The target, an Mth938-like domain-containing protein from Sphingomonadales: MALELQTGPRGVHRIDAIRGGRFVVAGEARAASILIWPGGVQDAGDTLDLDAFGPLLALDPAREILLVGTGAALRWPDQVLLDALAAKGAGVDVMTSQHAARTYNVLAGEGRLVGALLLGLGA

The starting design, a 69-residue minibinder: MSEEDKIRFAELIEKLIDKLDDKSIKLVAGLRAGYINPIIAKLFKGAEKIAKKLKTVDNIEKFLKELAQ

Co-folded model of the target and the binder:
């Protein structure tokens, strides 16, 4: 039966494109920073602190991998943040937001429990 | 892996990412997770073995440059 043969990541939120410096999710260009996981997407502020990861940390099942997208340039976060995220039991990766978006798509497309905070790329 | 090595690894990936295919990006994600949280690395088949084989950021750099060709 081929009508609804779902062998891929159907229903998985993806970053479909980066257009004009904005993340495109489900046909919608987001204004700036986002939180994204297979089950959803929401707008985020532009800070890298533990509170910013709250929605990802609240997910059940817990995320196996948290991606920290630091914007257009690599900016290593405060070690306090990284230690706090790791203490929640997730693997934590830090990269530019464009790299994080592609990595997120790959991991989410594989069915991994991944979540990402992607700081905006600027204007 | 030291914090300095983690930063160096991240900087290396930023330079090479445009040359990596999706399979290589998956492998890199597993390798990086293993250096940050070894328990999580066991969830990525192949990455734990490669990380043990390569052992240093310099060896990982050579490996990633080969993937990027």
């Amino acid at each position: 039966m081929a009508l609804e043969l779902q062998t891929g990541p159907r229903g998985v939120h993806r970053i479909d494109a980066i257009r004009g410096g904005r993340f495109v999710v489900a046909g919608e260009a987001r204004a700036a920073s986002i939180l994204i996981w297979p089950g959803g997407v929401q707008d985020a502020g532009d800070t890298l602190d533990l509170d910013a990861f709250g929605p990802l940390l609240a997910l059940d099942p817990a995320r196996e991998i948290l991606l920290v997208g630091t914007g257009a340039a690599l900016r290593w976060p405060d070690q306090v943040l990284l230690d706090a995220l790791a203490a929640k039991g997730a693997g934590v990766d830090v990269m530019t937001s464009q790299h994080a978006a592609r990595t997120y798509n790959v991991l989410a497309g594989e069915g991994r429990l991944v979540g990402a905070l992607l700081l905006g790329l600027g204007a | 892996m030291s914090e300095e090595d983690k930063i160096r690894f991240a900087e290396l990936i930023e330079k090479l990412i445009d040359k990596l295919d999706d399979k290589s990006i998956k492998l890199v994600a597993g390798l990086r997770a293993g250096y940050i949280n070894p328990i999580i690395a066991k969830l990525f088949k192949g990455a734990e073995k490669i990380a043990k084989k390569l052992k240093t950021v310099d060896n990982i750099e050579k490996f990633l440059k080969e993937l990027a060709q």

The site on the target comprised a loop bearing Trp76, a strand running from Gly91 to Met95, a helix face from His99 to Glu110, and a patch formed by Glu64, Ile65 and Arg112. The binder met it with its first three helices and the adjoining loops. All structures and binding outcomes described here were computed predictions, not measurements. In each round, the best design so far served as the parent.

Round 1 introduced R32K in binder helix 2, where arginine formed a salt bridge with target Asp93 and a hydrogen bond to the Val94 backbone. The variant was predicted to bind about as well as the parent and was not retained. Lysine kept the hydrogen bond without the salt bridge, suggesting that the bridge contributed little.

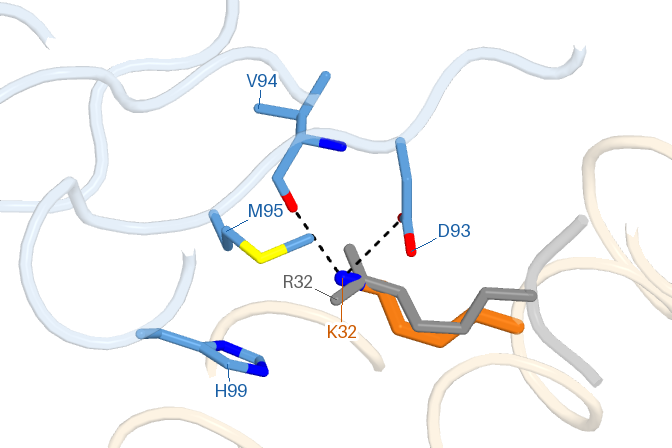
R32K beside target Asp93 and Val94, with the old side chain in gray, the new one in orange and target residues in blue. Only one of the repeated predictions is pictured each time, with dashes for its possible hydrogen bonds; the description keeps to bonds found in a majority of the models.

In round 2, L43P replaced a helix 3 leucine that lay against target Glu64 and hydrogen-bonded through its backbone to Arg112. The modelled complex showed essentially unchanged binding, and the parent stayed. Proline gave up both interactions but rested against target Arg112, perhaps compensating.

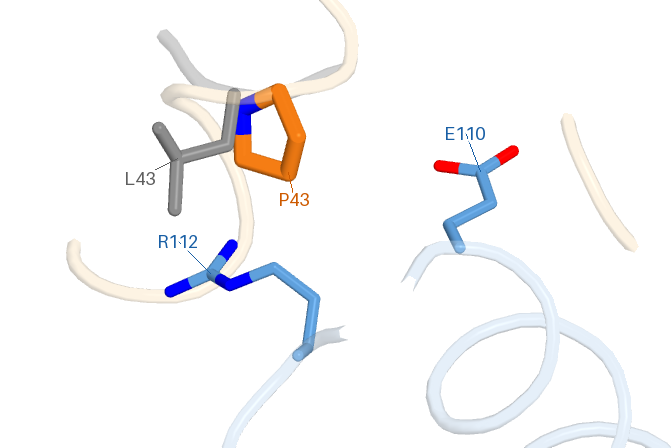
L43P near target Glu110 and Arg112, with the old binder overlaid on the new pose.

Round 3 tested D21Y at a binder loop residue that only grazed target Arg102. Predicted binding worsened sharply. The variant could not be placed reliably on the target, an effect the slight original contact did not explain.

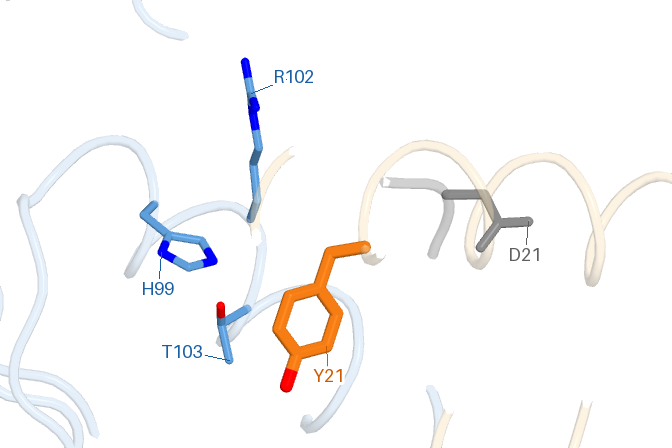
D21Y with target His99, Arg102 and Thr103.

In round 4, I36G removed a loop side chain that touched target Val92. The mutation gave a better predicted binder, which became the parent. Glycine made no persistent target contact, so any benefit may have come from greater backbone freedom in the loop.

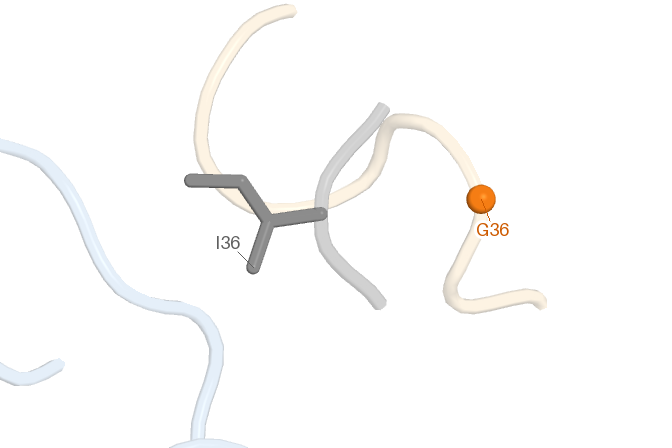
I36G, with the old binder overlaid on the new pose.

Round 5 placed I25E in helix 2, where isoleucine nestled against target Arg102, Thr103 and Val106. The complex showed severely impaired predicted binding and no dependable arrangement. Burying a carboxylate in place of a hydrophobic side chain was probably too costly.

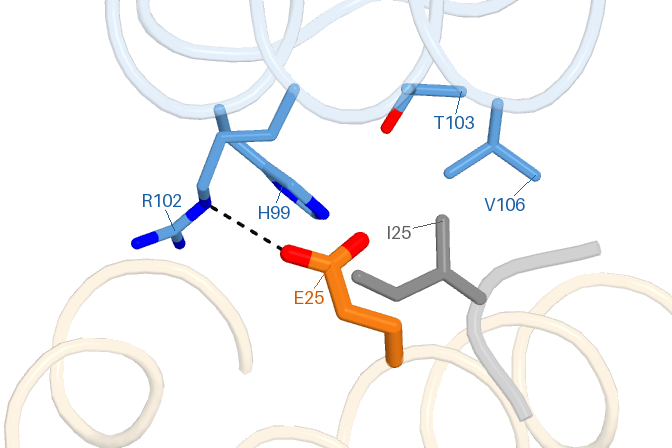
I25E facing target Arg102, Thr103 and Val106.

In round 6, E14A altered a helix 1 glutamate that lay against target Met95, Thr96 and His99, hydrogen-bonding to His99 and to both the side chain and backbone of Thr96. Computed binding fell steeply. No reliable binding mode emerged, plausibly because a methyl group could supply none of those bonds.

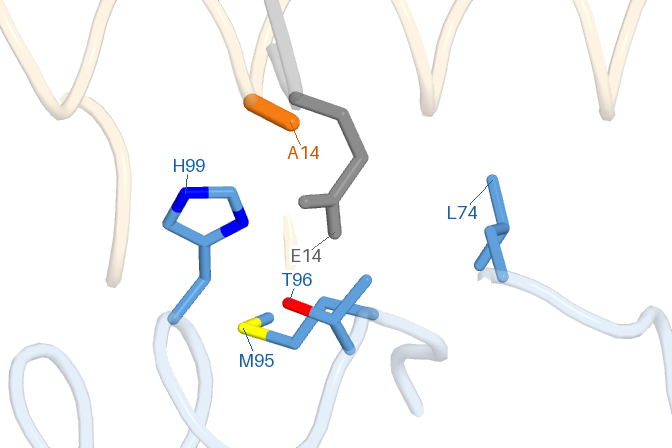
E14A with target Met95, Thr96 and His99.

Round 7 removed the same hydrogen-bonding side chain entirely with E14G. Relative to the parent, this was a poorer predicted binder. Glycine merely brushed target His99, while binder Ala10 gained contact with target Leu74 and binder Glu3 lost its packing against target Gln79. These shifts did not clearly explain why glycine fared less badly than alanine.

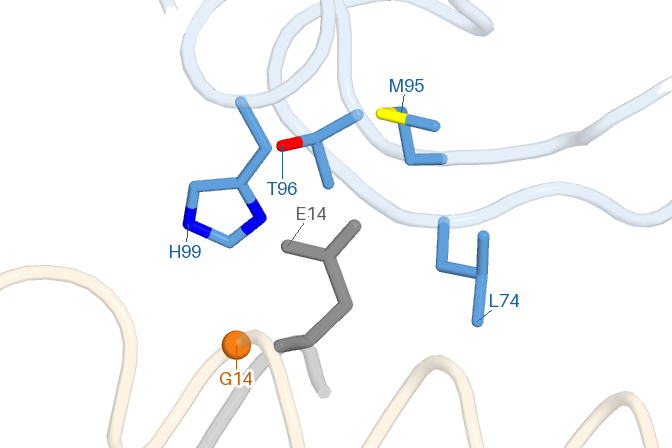
E14G with target Leu74, Thr96 and His99.

Round 8 combined E14I, at that same glutamate, with F44Y, at a loop phenylalanine touching target Ile65, Leu107 and Arg112. Modelled binding was greatly impaired, and the binder's placement was uncertain. Loss of the glutamate's hydrogen bonds was a plausible cause, but the two mutations were not separated.

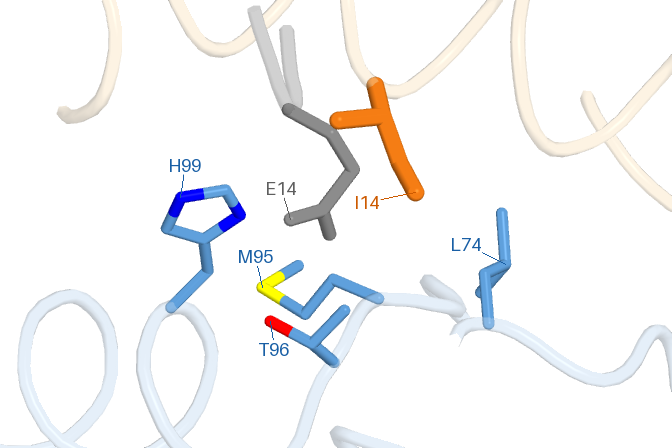
E14I with target Met95, Thr96 and His99.

Round 9 paired I7K, at a helix 1 isoleucine lying on target Trp76, with F44D, at the phenylalanine just described. Predicted binding worsened. Binder Lys7 still reached the tryptophan, whereas Asp44 made no lasting contact and neighboring Leu43 lost its packing with target Glu64. The missing aromatic ring may have mattered, though neither mutation was tested alone.

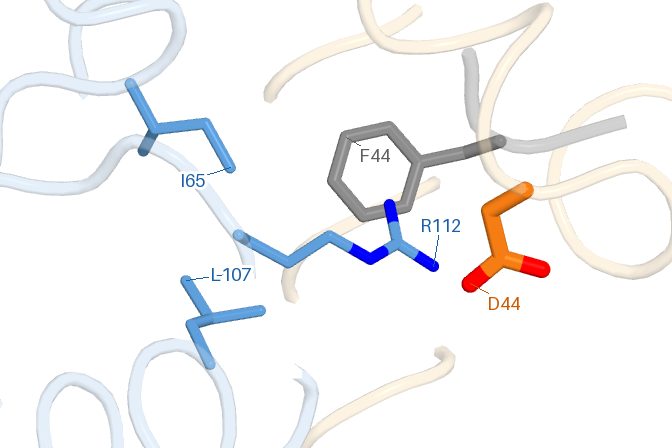
F44D with target Ile65, Leu107 and Arg112.

In round 10, E14D shortened the glutamate that engaged target Met95, Thr96 and His99. This made the design a weaker binder in the prediction. Aspartate retained only the hydrogen bond to target His99, implying that the position needed reach as well as negative charge.

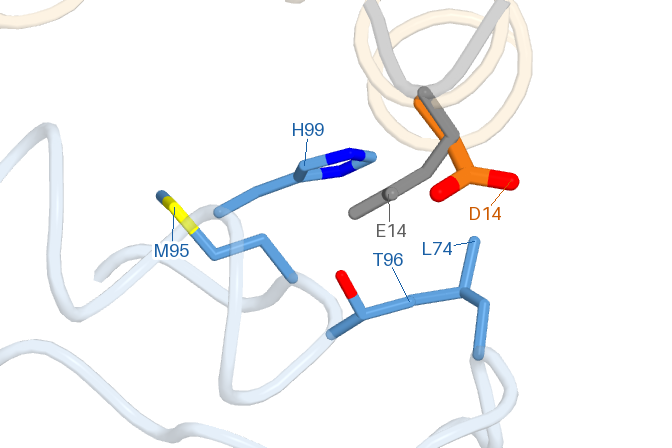
E14D with target Met95, Thr96 and His99.

Round 11 reversed the charge facing those residues with E14R. Computed binding was heavily impaired, with no trustworthy docking arrangement. Arginine, a bulky hydrogen-bond donor, was probably a poor substitute for an acceptor.

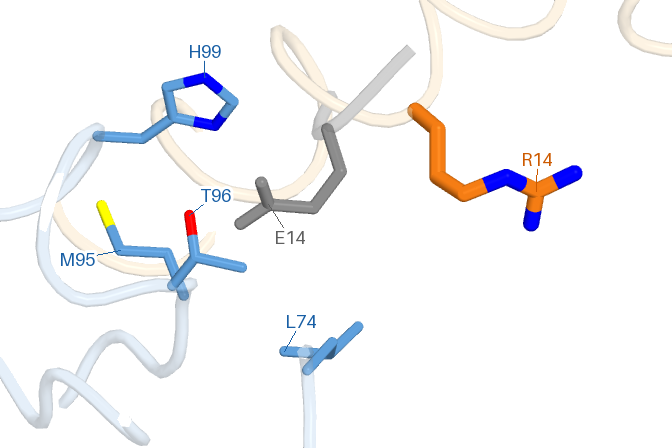
E14R near target Thr96 and His99, with the variant overlaid on the earlier design's pose.

In round 12, N37I replaced a loop asparagine that skimmed target Gly89, Ala90 and Gly91. Binding was predicted to decline. Isoleucine found no stable partner, binder Ile40 lost contact with target Glu64 and Gly91, and binder Glu3 lost a hydrogen bond to target Trp76. An altered loop may have shifted how the binder sat.

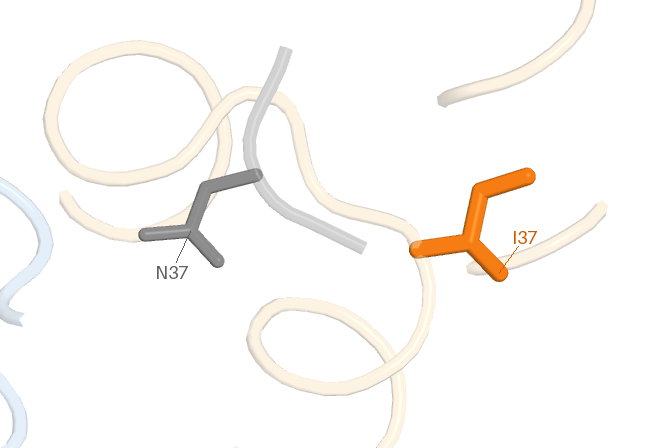
N37I, with the old binder overlaid on the new pose.

Round 13 introduced E3M early in helix 1, where glutamate hydrogen-bonded to target Trp76 and Gln79. The result was a roughly equivalent predicted binder, and the parent was kept. Methionine lay against target Gln79 without either bond, while binder Asp18 gained one to target His99. The lost bonds appeared dispensable or offset.

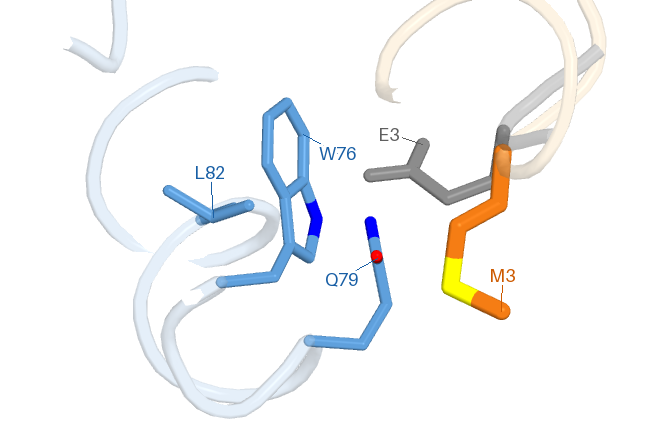
E3M with target Trp76, Gln79 and Leu82.

In round 14, I17F enlarged a helix 1 residue that touched target His99 and made a backbone hydrogen bond to Arg102. The modelled complex showed improved binding, and the mutation was carried forward. Phenylalanine lost that bond but packed against both target residues, its flat ring probably suiting their planar side chains.

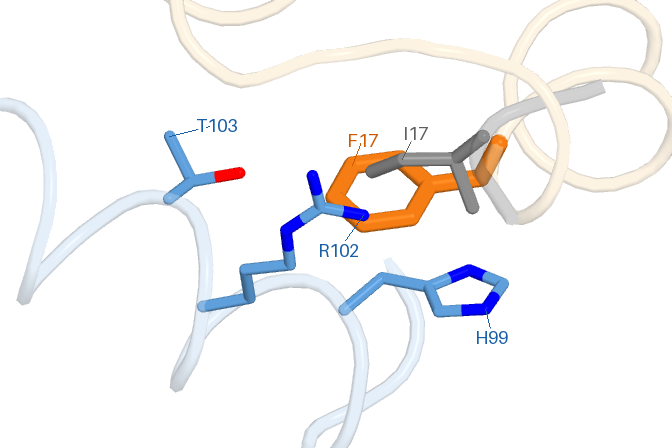
I17F with target His99, Arg102 and Thr103.

Round 15 combined I7K, at the contact with target Trp76, and L20Y, at a loop leucine whose backbone hydrogen-bonded to target Arg102. Predicted binding improved greatly, and the double mutant became the parent. Both contacts persisted, while binder Arg32 lost its salt bridge to target Asp93 and binder Ala33 lost contact with target Gly91. These changes did not explain the gain, and neither mutation could be credited alone.

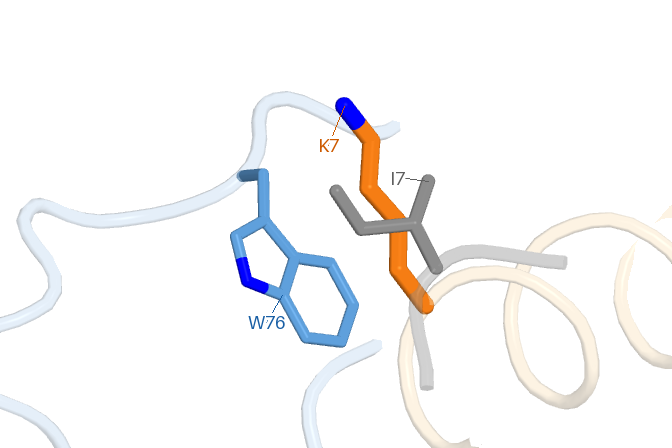
I7K beside target Trp76.

In round 16, A10S added a hydroxyl to a helix 1 alanine resting on target Trp76. Relative to the parent, it gave a poorer predicted binder. Serine kept the contact and hydrogen-bonded to the target Val94 backbone, and binder Arg32 regained its salt bridge. The cost of stripping water from the hydroxyl may have outweighed these additions.

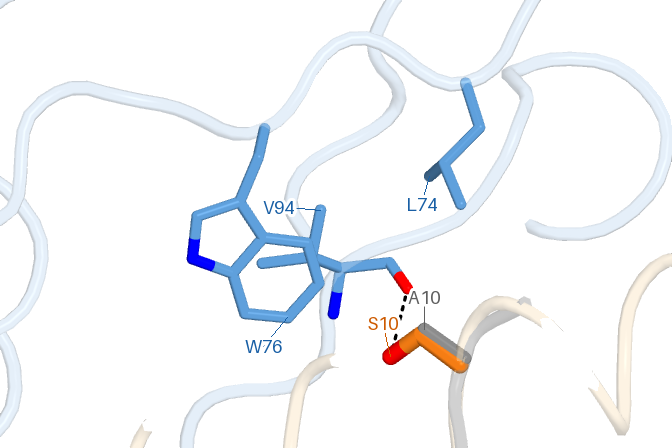
A10S with target Leu74, Trp76 and Val94.

Round 17 tested I13R at a helix 1 position with no sustained target contact. Computed binding was about the same, so the parent stood. Binder Arg13 formed a salt bridge with target Asp93 and took over the hydrogen bond to the Val94 backbone. Binder Arg32 switched to the target Val92 backbone and recovered its own salt bridge. The rearrangement apparently brought little net benefit.

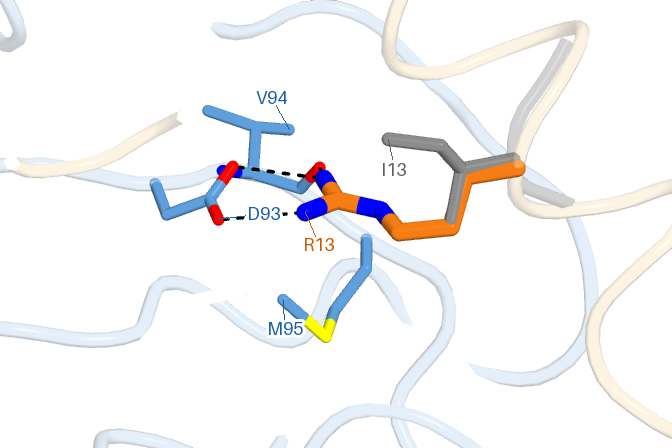
I13R with target Asp93, Val94 and Met95.

In round 18, A10M lengthened the alanine lying against target Trp76. Predicted binding worsened substantially. Methionine touched target Leu74, Trp76 and Val94, and polar contacts appeared elsewhere, but its bulk may have crowded a space better suited to a methyl group.

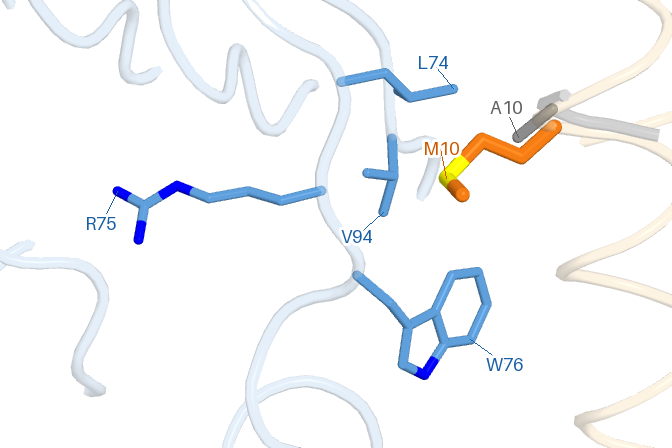
A10M with target Leu74, Trp76 and Val94.

Round 19 joined I13R with N59E in helix 5, and neither original residue held a steady contact with the target. The pair made a weaker predicted binder and was discarded. Binder Arg13 again engaged target Asp93 and Val94, while binder Glu59 found no consistent partner. Since I13R alone had been neutral, N59E was implicated in this background, although the contacts did not show why.

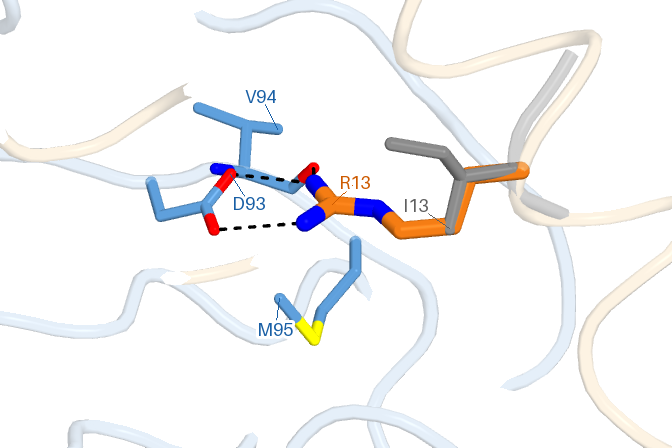
I13R in the double mutant, beside target Asp93, Val94 and Met95.

The best design overall carried I7K, I17F, L20Y and I36G. It had a confidently modelled interface and was predicted to bind far better than the starting design.

Its sequence: MSEEDKKRFAELIEKLFDKYDDKSIKLVAGLRAGYGNPIIAKLFKGAEKIAKKLKTVDNIEKFLKELAQ

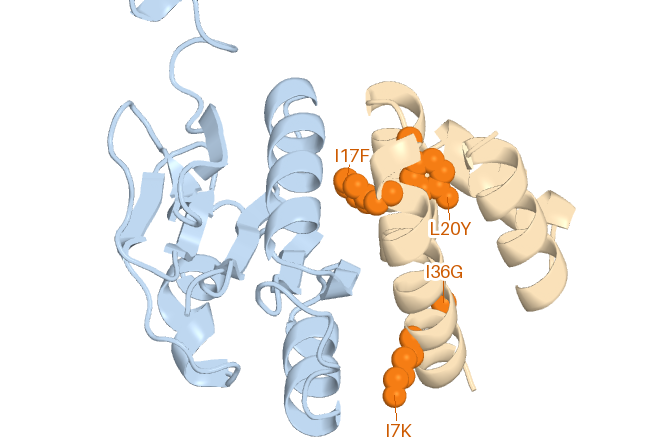
The final complex, with the target in pale blue, the binder in pale orange and side chains that differ from the start as orange spheres.

Taken together, the predictions favored a binder anchored by Glu14, long enough to hydrogen-bond to both target Thr96 and His99, and by hydrophobic Ile25 against the target helix. They preferred an aromatic ring at binder position 17, across target His99 and Arg102, and a small, nonpolar alanine at position 10, beside target Trp76. In the binder's loops they favored Gly36 and the retention of Asp21 and Asn37, despite little direct contact. Binder Lys7 and Tyr20 were supported only as a pair, and the case for keeping Phe44 against target Ile65 and Arg112 also rested on double mutants. Binder positions 3, 13, 32 and 43 each tolerated the substitution tried.

The predictions disfavored every tested replacement of binder Glu14, a negative charge at position 25, added bulk or polarity at position 10, and probably glutamate at position 59. Extra hydrogen bonds and salt bridges along the target strand did not by themselves bring better predicted binding.